A binder for the Novosphingobium transcriptional regulator MraZ faces a mixed chemical problem. The site sets greasy loop residues beside acidic side chains and exposed backbone, so covering its nonpolar parts risks leaving polar groups without partners.

Target sequence: MTGFPVIYMGQGFSPKGDKERFVLPADIRKIVSEASGNLTEMLVAKHEEWDCLIACGTSYSQQLADEIRAEHAAAMANGLPSQRSKRALLFGSLVKVNFDGSGRFILPQHLKQQARISDSIYIHGTLDYFTIWSPDVLNEQTGPEWIGPQASCASFAATGGGRGRK

The starting design is a helical minibinder of 73 residues: GEAQLRIELRKAYEYFKTFTVPKLKMGLPTLERYLRDWQNADDAGSEYGRYMIALTKGYIAITKELIREKEAQ

Co-folded model of the target and the binder:
């Protein structure tokens, strides 16, 4: 489907399991696999503003490139500053992370350190990628937009981490 | 809840607004498939399931409205 971006929908919580692995929520796993040509792989990078990670399917590389070009063209047409240089740095920071059929994966150590991840993660689908948070870091955020994700994280943590593989 | 839904739909409107009409039209079948998936999930009746259904319906409504607005210009 050329043109329309992948929309990542789903939320979940994963404690760190055996072999330092975390687990994708089933809905996110399905979407990201579809977005990765039906392979069990994703792209992950540090978020530009927050101490969390972004993650997406491998098709995101082309989607992001298209969005950068469109934003740049619109900014130039209107005489406005472009975010092209900043977004290109994000593009270059994406690293491939594989997951198994159940959605289990290992985060590279440098990404865990950058996002202050230790014992557990919260996964939250957004429009064009999903985010991976330390619950402690998520709970540090202030403002009304964070109340929902914070409540969701607590709810999924209490129920043992959300949906498994289907 | 309702406040979270409004915040997320505002974000979706601002994001989808940047798309062309053909891109928006191509997205509707995908969003409608997501809606069916959430409606058919075992936890569709849960607070989480109801929220995700409402969010997906909102995405669809925004997409349709943007198509109408952009075609009227």
């Amino acid at each position: 489907m050329t043109g329309f971006p992948v929309i990542y929908m789903g939320q979940g919580f994963s404690p760190k399991g055996d072999k330092e692995r975390f687990v994708l929520p089933a809905d996110i796993r399905k979407i990201v696999s579809e977005a990765s040509g039906n392979l069990t792989e994703m792209l992950v990078a540090k978020h530009e503003e927050w101490d969390c990670l972004i993650a997406c399917g491998t098709s995101y590389s082309q989607q992001l490139a298209d969005e950068i070009r469109a934003e740049h063209a619109a900014a130039m047409a209107n005489g406005l500053p472009s975010q092209r240089s900043k977004r290109a740095l994000l593009f270059g920071s994406l690293v491939k992370v594989n997951f198994d059929g159940s959605g289990r994966f290992i985060l590279p150590q440098h990404l865990k350190q950058q996002a202050r991840i230790s014992d557990s993660i919260y996964i939250h689908g957004t429009l064009d990628y999903f985010t991976i948070w330390s619950p402690d870091v998520l709970n540090e955020q202030t403002g009304p937009e964070w109340i929902g994700p914070q409540a969701s994280c607590a709810s999924f943590a209490a129920t043992g981490g959300g949906r498994g593989r289907k | 809840g309702e406040a979270q839904l409004r915040i997320e739909l505002r974000k979706a409107y601002e994001y989808f607004k940047t798309f062309t009409v053909p891109k928006l039209k191509m997205g509707l079948p995908t969003l409608e498939r997501y809606l069916r998936d959430w409606q058919n999930a075992d936890d569709a009746g849960s607070e989480y399931g109801r929220y995700m259904i409402a969010l997906t319906k909102g995405y669809i409504a925004i997409t349709k409205e943007l198509i109408r607005e952009k075609e009227a210009q």

Every structure and outcome here is a model's prediction, untested by experiment. Each variant is built on, and compared with, the baseline, meaning the best design so far.

## Variant 1: D43Q

Binder loop residue D43 forms a salt bridge with target R163. Can D43Q be regarded as beneficial for engaging the target?

Result: No, it is predicted to be highly detrimental. The variant has no reliable bound arrangement and is dropped. Glutamine lacks the negative charge that pairs with arginine, which may explain the loss.

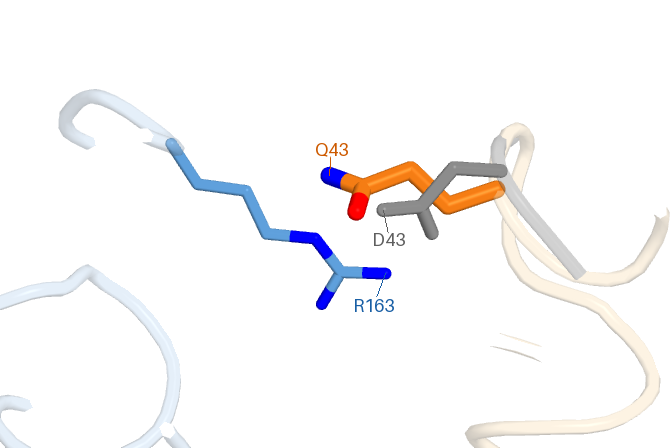
D43Q is overlaid on the baseline pose near target R163, with the old side chain gray, the new one orange and target residues blue. These views use one predicted model apiece and draw its polar contacts as dashes; the description keeps to bonds found in a majority of the models.

## Variant 2: Y34R/Y59N

On binder helix 2, Y34 hydrogen-bonds to the backbone of target I7 and touches I7, M9 and I31. Y59, on helix 3, meets target I7, M9 and L127. Is the effect of Y34R/Y59N on affinity positive, negative or null?

Result: Strongly negative in the prediction. No convincing complex emerges, and the baseline stays. Replacing two rings with polar groups probably uncovers a hydrophobic patch, though neither mutation can be blamed individually.

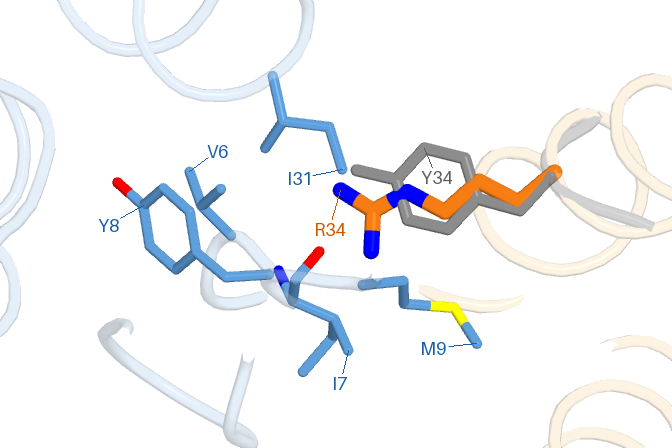
Y34R is overlaid on the baseline pose beside target I7, M9 and I31.

## Variant 3: L55T

L55, on binder helix 3, rests against target M9. Judge L55T: does binding drop?

Result: Yes, predicted binding drops, and leucine stays. Threonine only grazes M9, and is probably too short and polar to cover the methionine well.

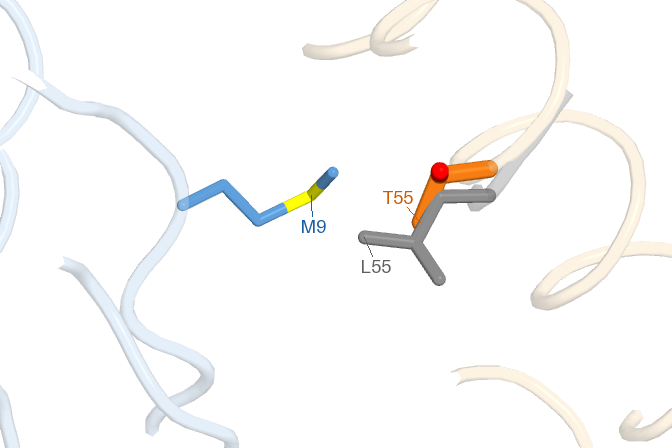
L55T is shown with target M9.

## Variant 4: Y48E

Y48, on binder helix 3, hydrogen-bonds to the backbone of target Q11 and lies against Q11 and F156. Classify binding after Y48E as increased, decreased or unchanged.

Result: Greatly decreased, as modelled. The binder finds no dependable placement, so tyrosine is retained. Glutamate offers neither a ring nor a hydroxyl donor, and both may matter here.

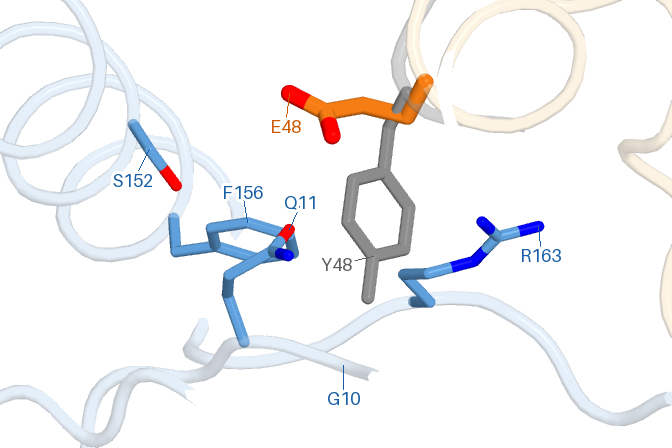
Y48E is shown with target G10, Q11, S152, F156 and R163.

## Variant 5: I7V/R33S

The binder's I7, on helix 1, touches target E145, while its R33, on helix 2, forms a salt bridge with target E34. Does I7V/R33S make the binder less effective?

Result: Yes, it is predicted to be far less effective. Its bound position is uncertain, and the pair is discarded. Losing the charge pair is a plausible cause, but the shorter valine could contribute.

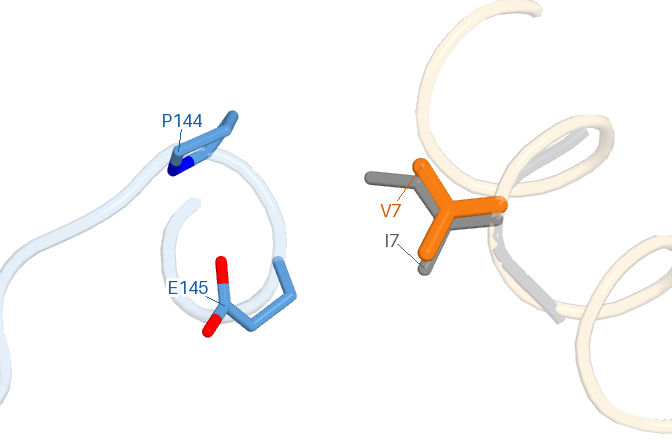
I7V is overlaid on the baseline pose near target P144 and E145.

## Variant 6: F19M

F19, in a binder loop, leans on target F4 and P5. Is F19M going to bind worse?

Result: No, it is predicted to bind better and becomes the baseline. M19 keeps the contact with P5. A flexible hydrophobic chain may fit more easily than a rigid ring, though the contacts alone do not explain the gain.

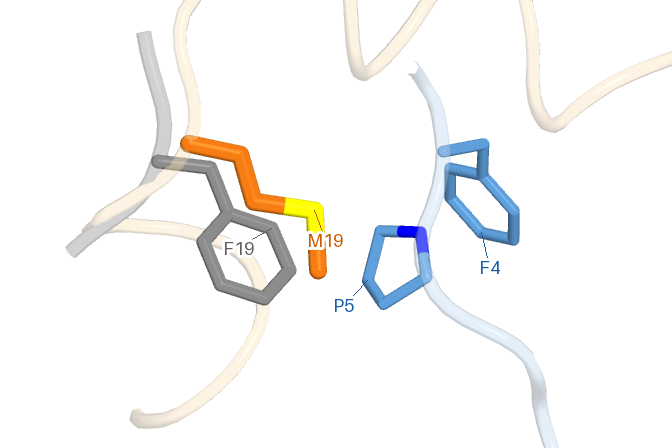
F19M is shown with target F4 and P5.

## Variant 7: K23L/M52I

K23, on binder helix 2, touches target G3 and P5, and M52, on helix 3, touches target M9. Can K23L/M52I be regarded as beneficial?

Result: No, the model finds it severely detrimental. It yields no trustworthy complex and is set aside. Both replacements are shorter and branched, so either might fit poorly where a long, flexible chain sat.

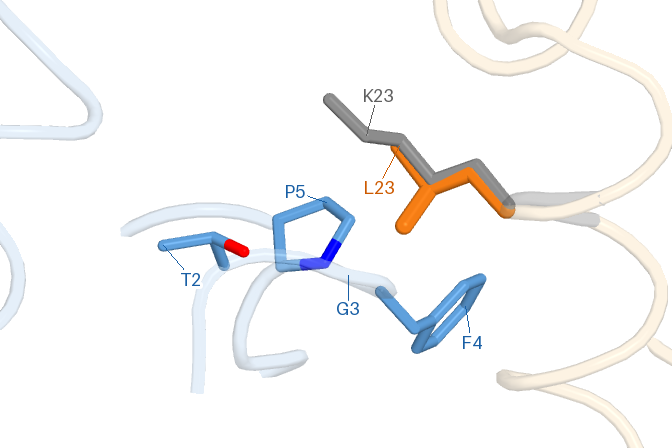
K23L is overlaid on the baseline pose beside target T2, G3, F4 and P5.

## Variant 8: R33Q/L55D

Binder R33 pairs with target E34, and binder L55 covers target M9. Is the effect of R33Q/L55D on affinity positive, negative or null?

Result: Negative, by a wide predicted margin. No bound arrangement is convincing, so both original residues remain. The pair removes a salt bridge and puts a charge beside a greasy methionine, and either could be costly.

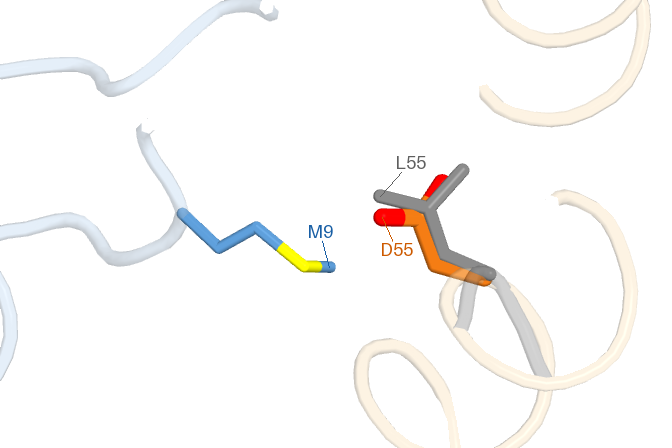
L55D is overlaid on the baseline pose next to target M9.

## Variant 9: N40D

N40, on binder helix 2, has no lasting contact with the target. Judge N40D: does binding drop?

Result: No, predicted binding holds steady, and the mutation is not adopted. D40 also stays clear of the target, which probably explains why the added charge matters little.

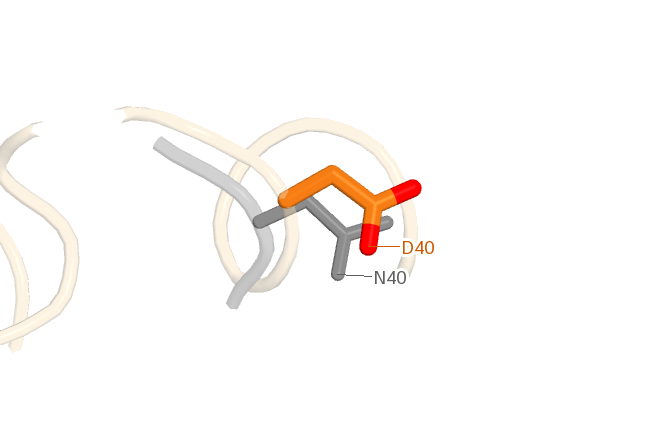
N40D is shown with no target residue close enough to draw.

## Variant 10: W38Y

W38, on binder helix 2, lies against target M9, G10 and D27. Classify binding after W38Y as increased, decreased or unchanged.

Result: Increased, according to the model, making this the new baseline. Y38 touches and hydrogen-bonds to target D27, and binder Y48 gains a hydrogen bond to the same aspartate. Two hydroxyls suit a carboxylate, and apparently outweigh lost packing, including binder K23 against target P5 and binder Y59 against target I7.

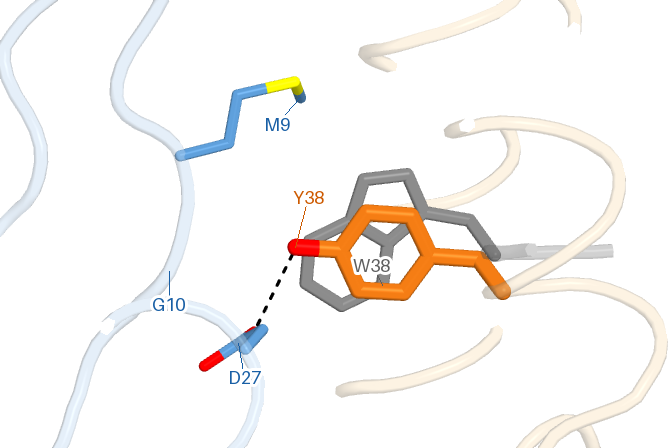
W38Y is shown with target M9, G10 and D27.

## Variant 11: Y48L

Binder Y48 now hydrogen-bonds to target D27 and the Q11 backbone, while touching Q11 and F156. Does Y48L make the binder less effective?

Result: Yes, much less effective by prediction, so tyrosine stays. Leucine retains only the F156 contact. Elsewhere, binder M19 and M26 lose touch with target F4 and G3, respectively. Hydrophobicity alone seems insufficient at position 48.

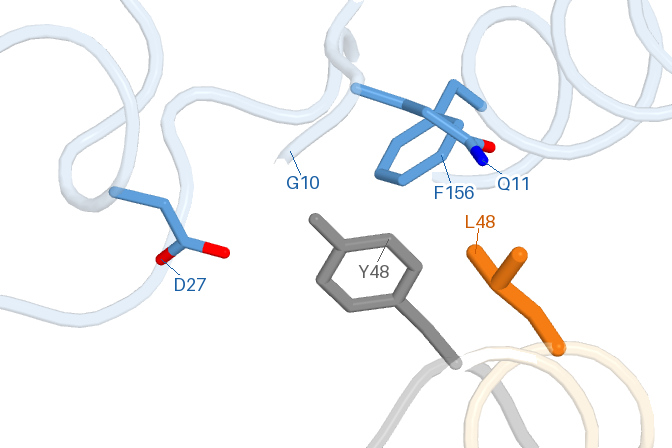
Y48L is shown with target G10, Q11, D27 and F156.

## Variant 12: Y48K

The same binder tyrosine links target Q11, D27 and F156. Is Y48K going to bind worse?

Result: Yes, it is expected to bind far worse. It has no credible docked position and is dropped. Lysine could in principle pair with D27, but probably cannot reproduce a rigid ring holding a hydroxyl in place.

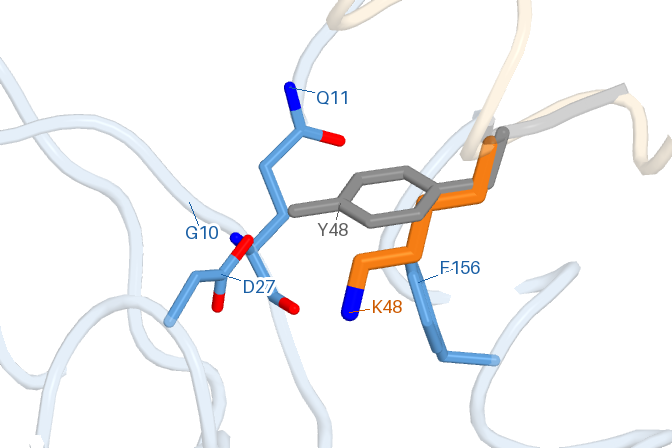
Y48K is overlaid on the baseline pose among target G10, Q11, D27 and F156.

## Variant 13: Y34R/Y48N

Binder Y34 hydrogen-bonds to the target I7 backbone and touches M9 and I31, while binder Y48 engages Q11, D27 and F156. Can Y34R/Y48N be regarded as beneficial?

Result: No, it is computed to be very detrimental, and the baseline stands. R34 preserves its predecessor's contacts, but N48 keeps only F156, and binder L55 parts from target M9. This points toward position 48, consistent with its other variants, without proving Y34R harmless.

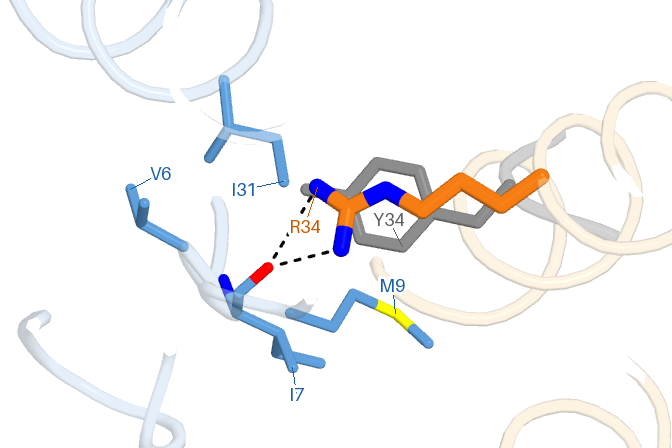
Y34R is shown with target V6, I7, M9 and I31.

## Variant 14: M26L

M26, on binder helix 2, touches target G3. Is the effect of M26L on affinity positive, negative or null?

Result: Essentially null in the prediction, so methionine stays. Leucine still meets G3. Binder Y15 and Y59 gain contact with target I7, while binder Y34 loses its hydrogen bond to that residue's backbone, and these shifts may cancel.

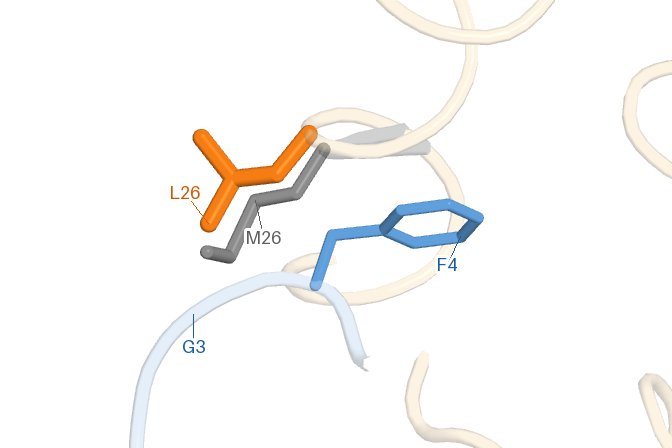
M26L is shown with target G3 and F4.

## Variant 15: G27L/E32R

On binder helix 2, G27 just brushes target F4, and E32 makes no persistent target contact. Judge G27L/E32R: does binding drop?

Result: No, predicted binding climbs, and both mutations enter the baseline. L27 settles against target P5 and I7, while R32 remains out of contact. Binder M26 shifts from target G3 to P5, and binder M19 leaves F4 and P5. Leucine filling hydrophobic space is a plausible explanation, but neither mutation is tried alone.

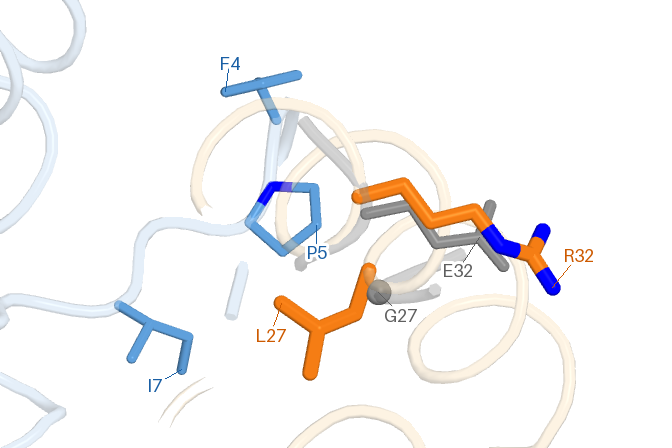
G27L/E32R is shown with target F4, P5 and I7.

## Variant 16: E47P/M52Q

On binder helix 3, E47 has no stable target contact, and M52 rests on target M9. Classify binding after E47P/M52Q as increased, decreased or unchanged.

Result: About unchanged, as modelled, and the pair is not kept. P47 makes no lasting contact, and Q52 skims target M9, G10, Q11 and D27. Binder Y38 gains packing against M9, perhaps compensating, while binder R33 comes near the like-charged target K30.

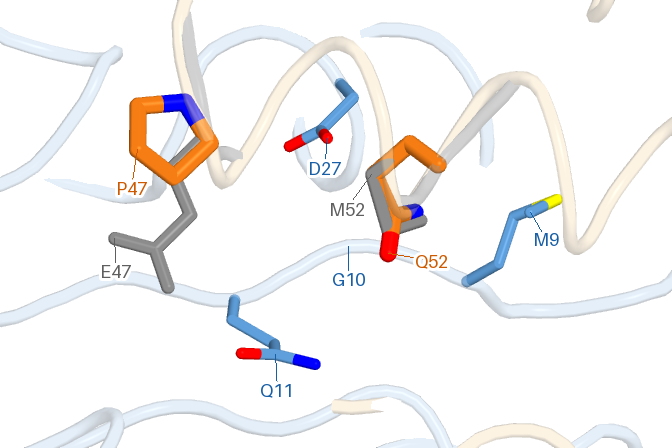
E47P/M52Q is shown with target M9, G10, Q11 and D27.

## Variant 17: M52Q

In the baseline, binder M52 still sits against target M9. Does M52Q alone make the binder less effective?

Result: No, it is predicted to be about equally effective, and methionine stays. Q52 again lightly touches target M9, G10, Q11 and D27. Binder Y38 picks up target M9 and binder L31 picks up target I7, so other residues may offset the looser fit.

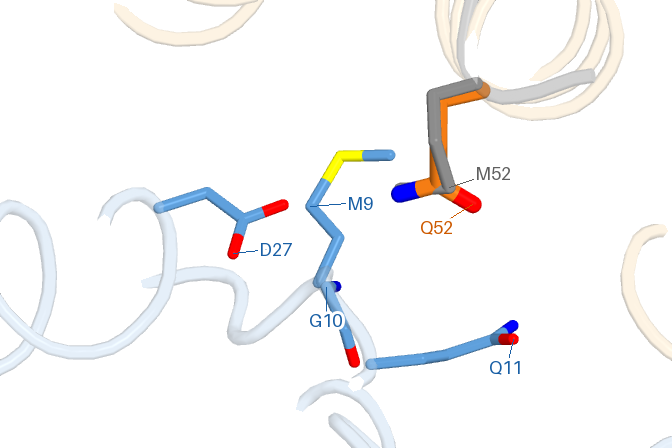
M52Q is shown with target M9, G10, Q11 and D27.

## Variant 18: M19S

Binder loop residue M19 now makes only glancing contact with target I7. Is M19S going to bind worse?

Result: Yes, worse in the prediction, so methionine is retained. Serine has no consistent target contact. Losing so light a touch hardly explains the decline, and methionine may also support the binder's own loop.

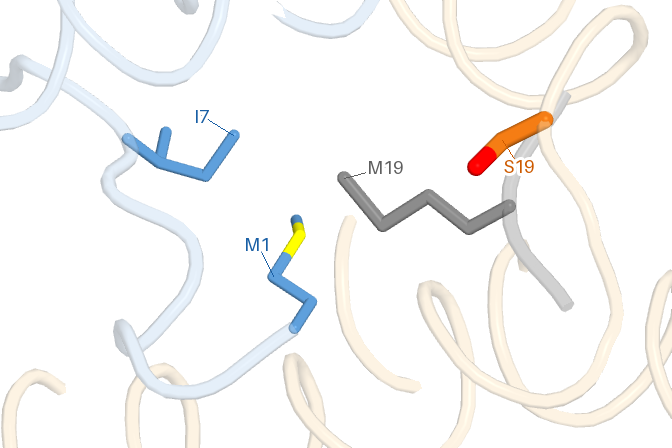
M19S is shown with target M1 and I7.

## What the target wants

The best design carries F19M/G27L/E32R/W38Y and is predicted to bind far better than the start, with a confidently modelled interface.

Final sequence: GEAQLRIELRKAYEYFKTMTVPKLKMLLPTLRRYLRDYQNADDAGSEYGRYMIALTKGYIAITKELIREKEAQ

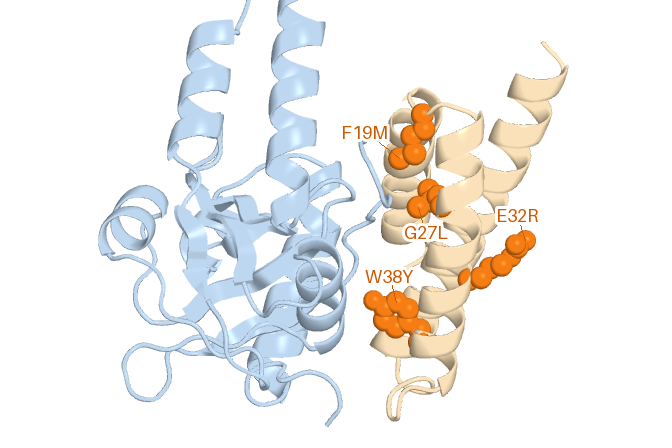
The final complex shows the target in pale blue, the binder in pale orange and side chains that differ from the start as orange spheres.

The predictions favor hydrophobic cover for the target loop that includes F4, P5, I7 and M9. Binder M26, L27 and T30 meet its F4 and P5 end, while Y15, F16, Y34, M52, L55 and Y59 surround target I7 and M9. Binder A12, Y15 and Y59 also reach target L127. Methionine is preferred over phenylalanine or serine at binder position 19, and leucine over threonine at 55, whereas 52 tolerates glutamine.

They also favor well-placed tyrosine hydroxyls. Binder Y38 and Y48 share target D27, while Y48 and Y34 bond to the backbone of target Q11 and I7, respectively. Position 48 has the clearest requirement, since glutamate, leucine and lysine each cause a large predicted loss.

Binder R33 appears worth keeping opposite target E34, although it is only ever changed alongside another residue. Binder D43 is sensitive in the starting design, even though its salt bridge is not among the final contacts. On these predictions, a designer should avoid neutralizing those charges, replacing Y48, or putting small polar side chains at positions 19 and 55.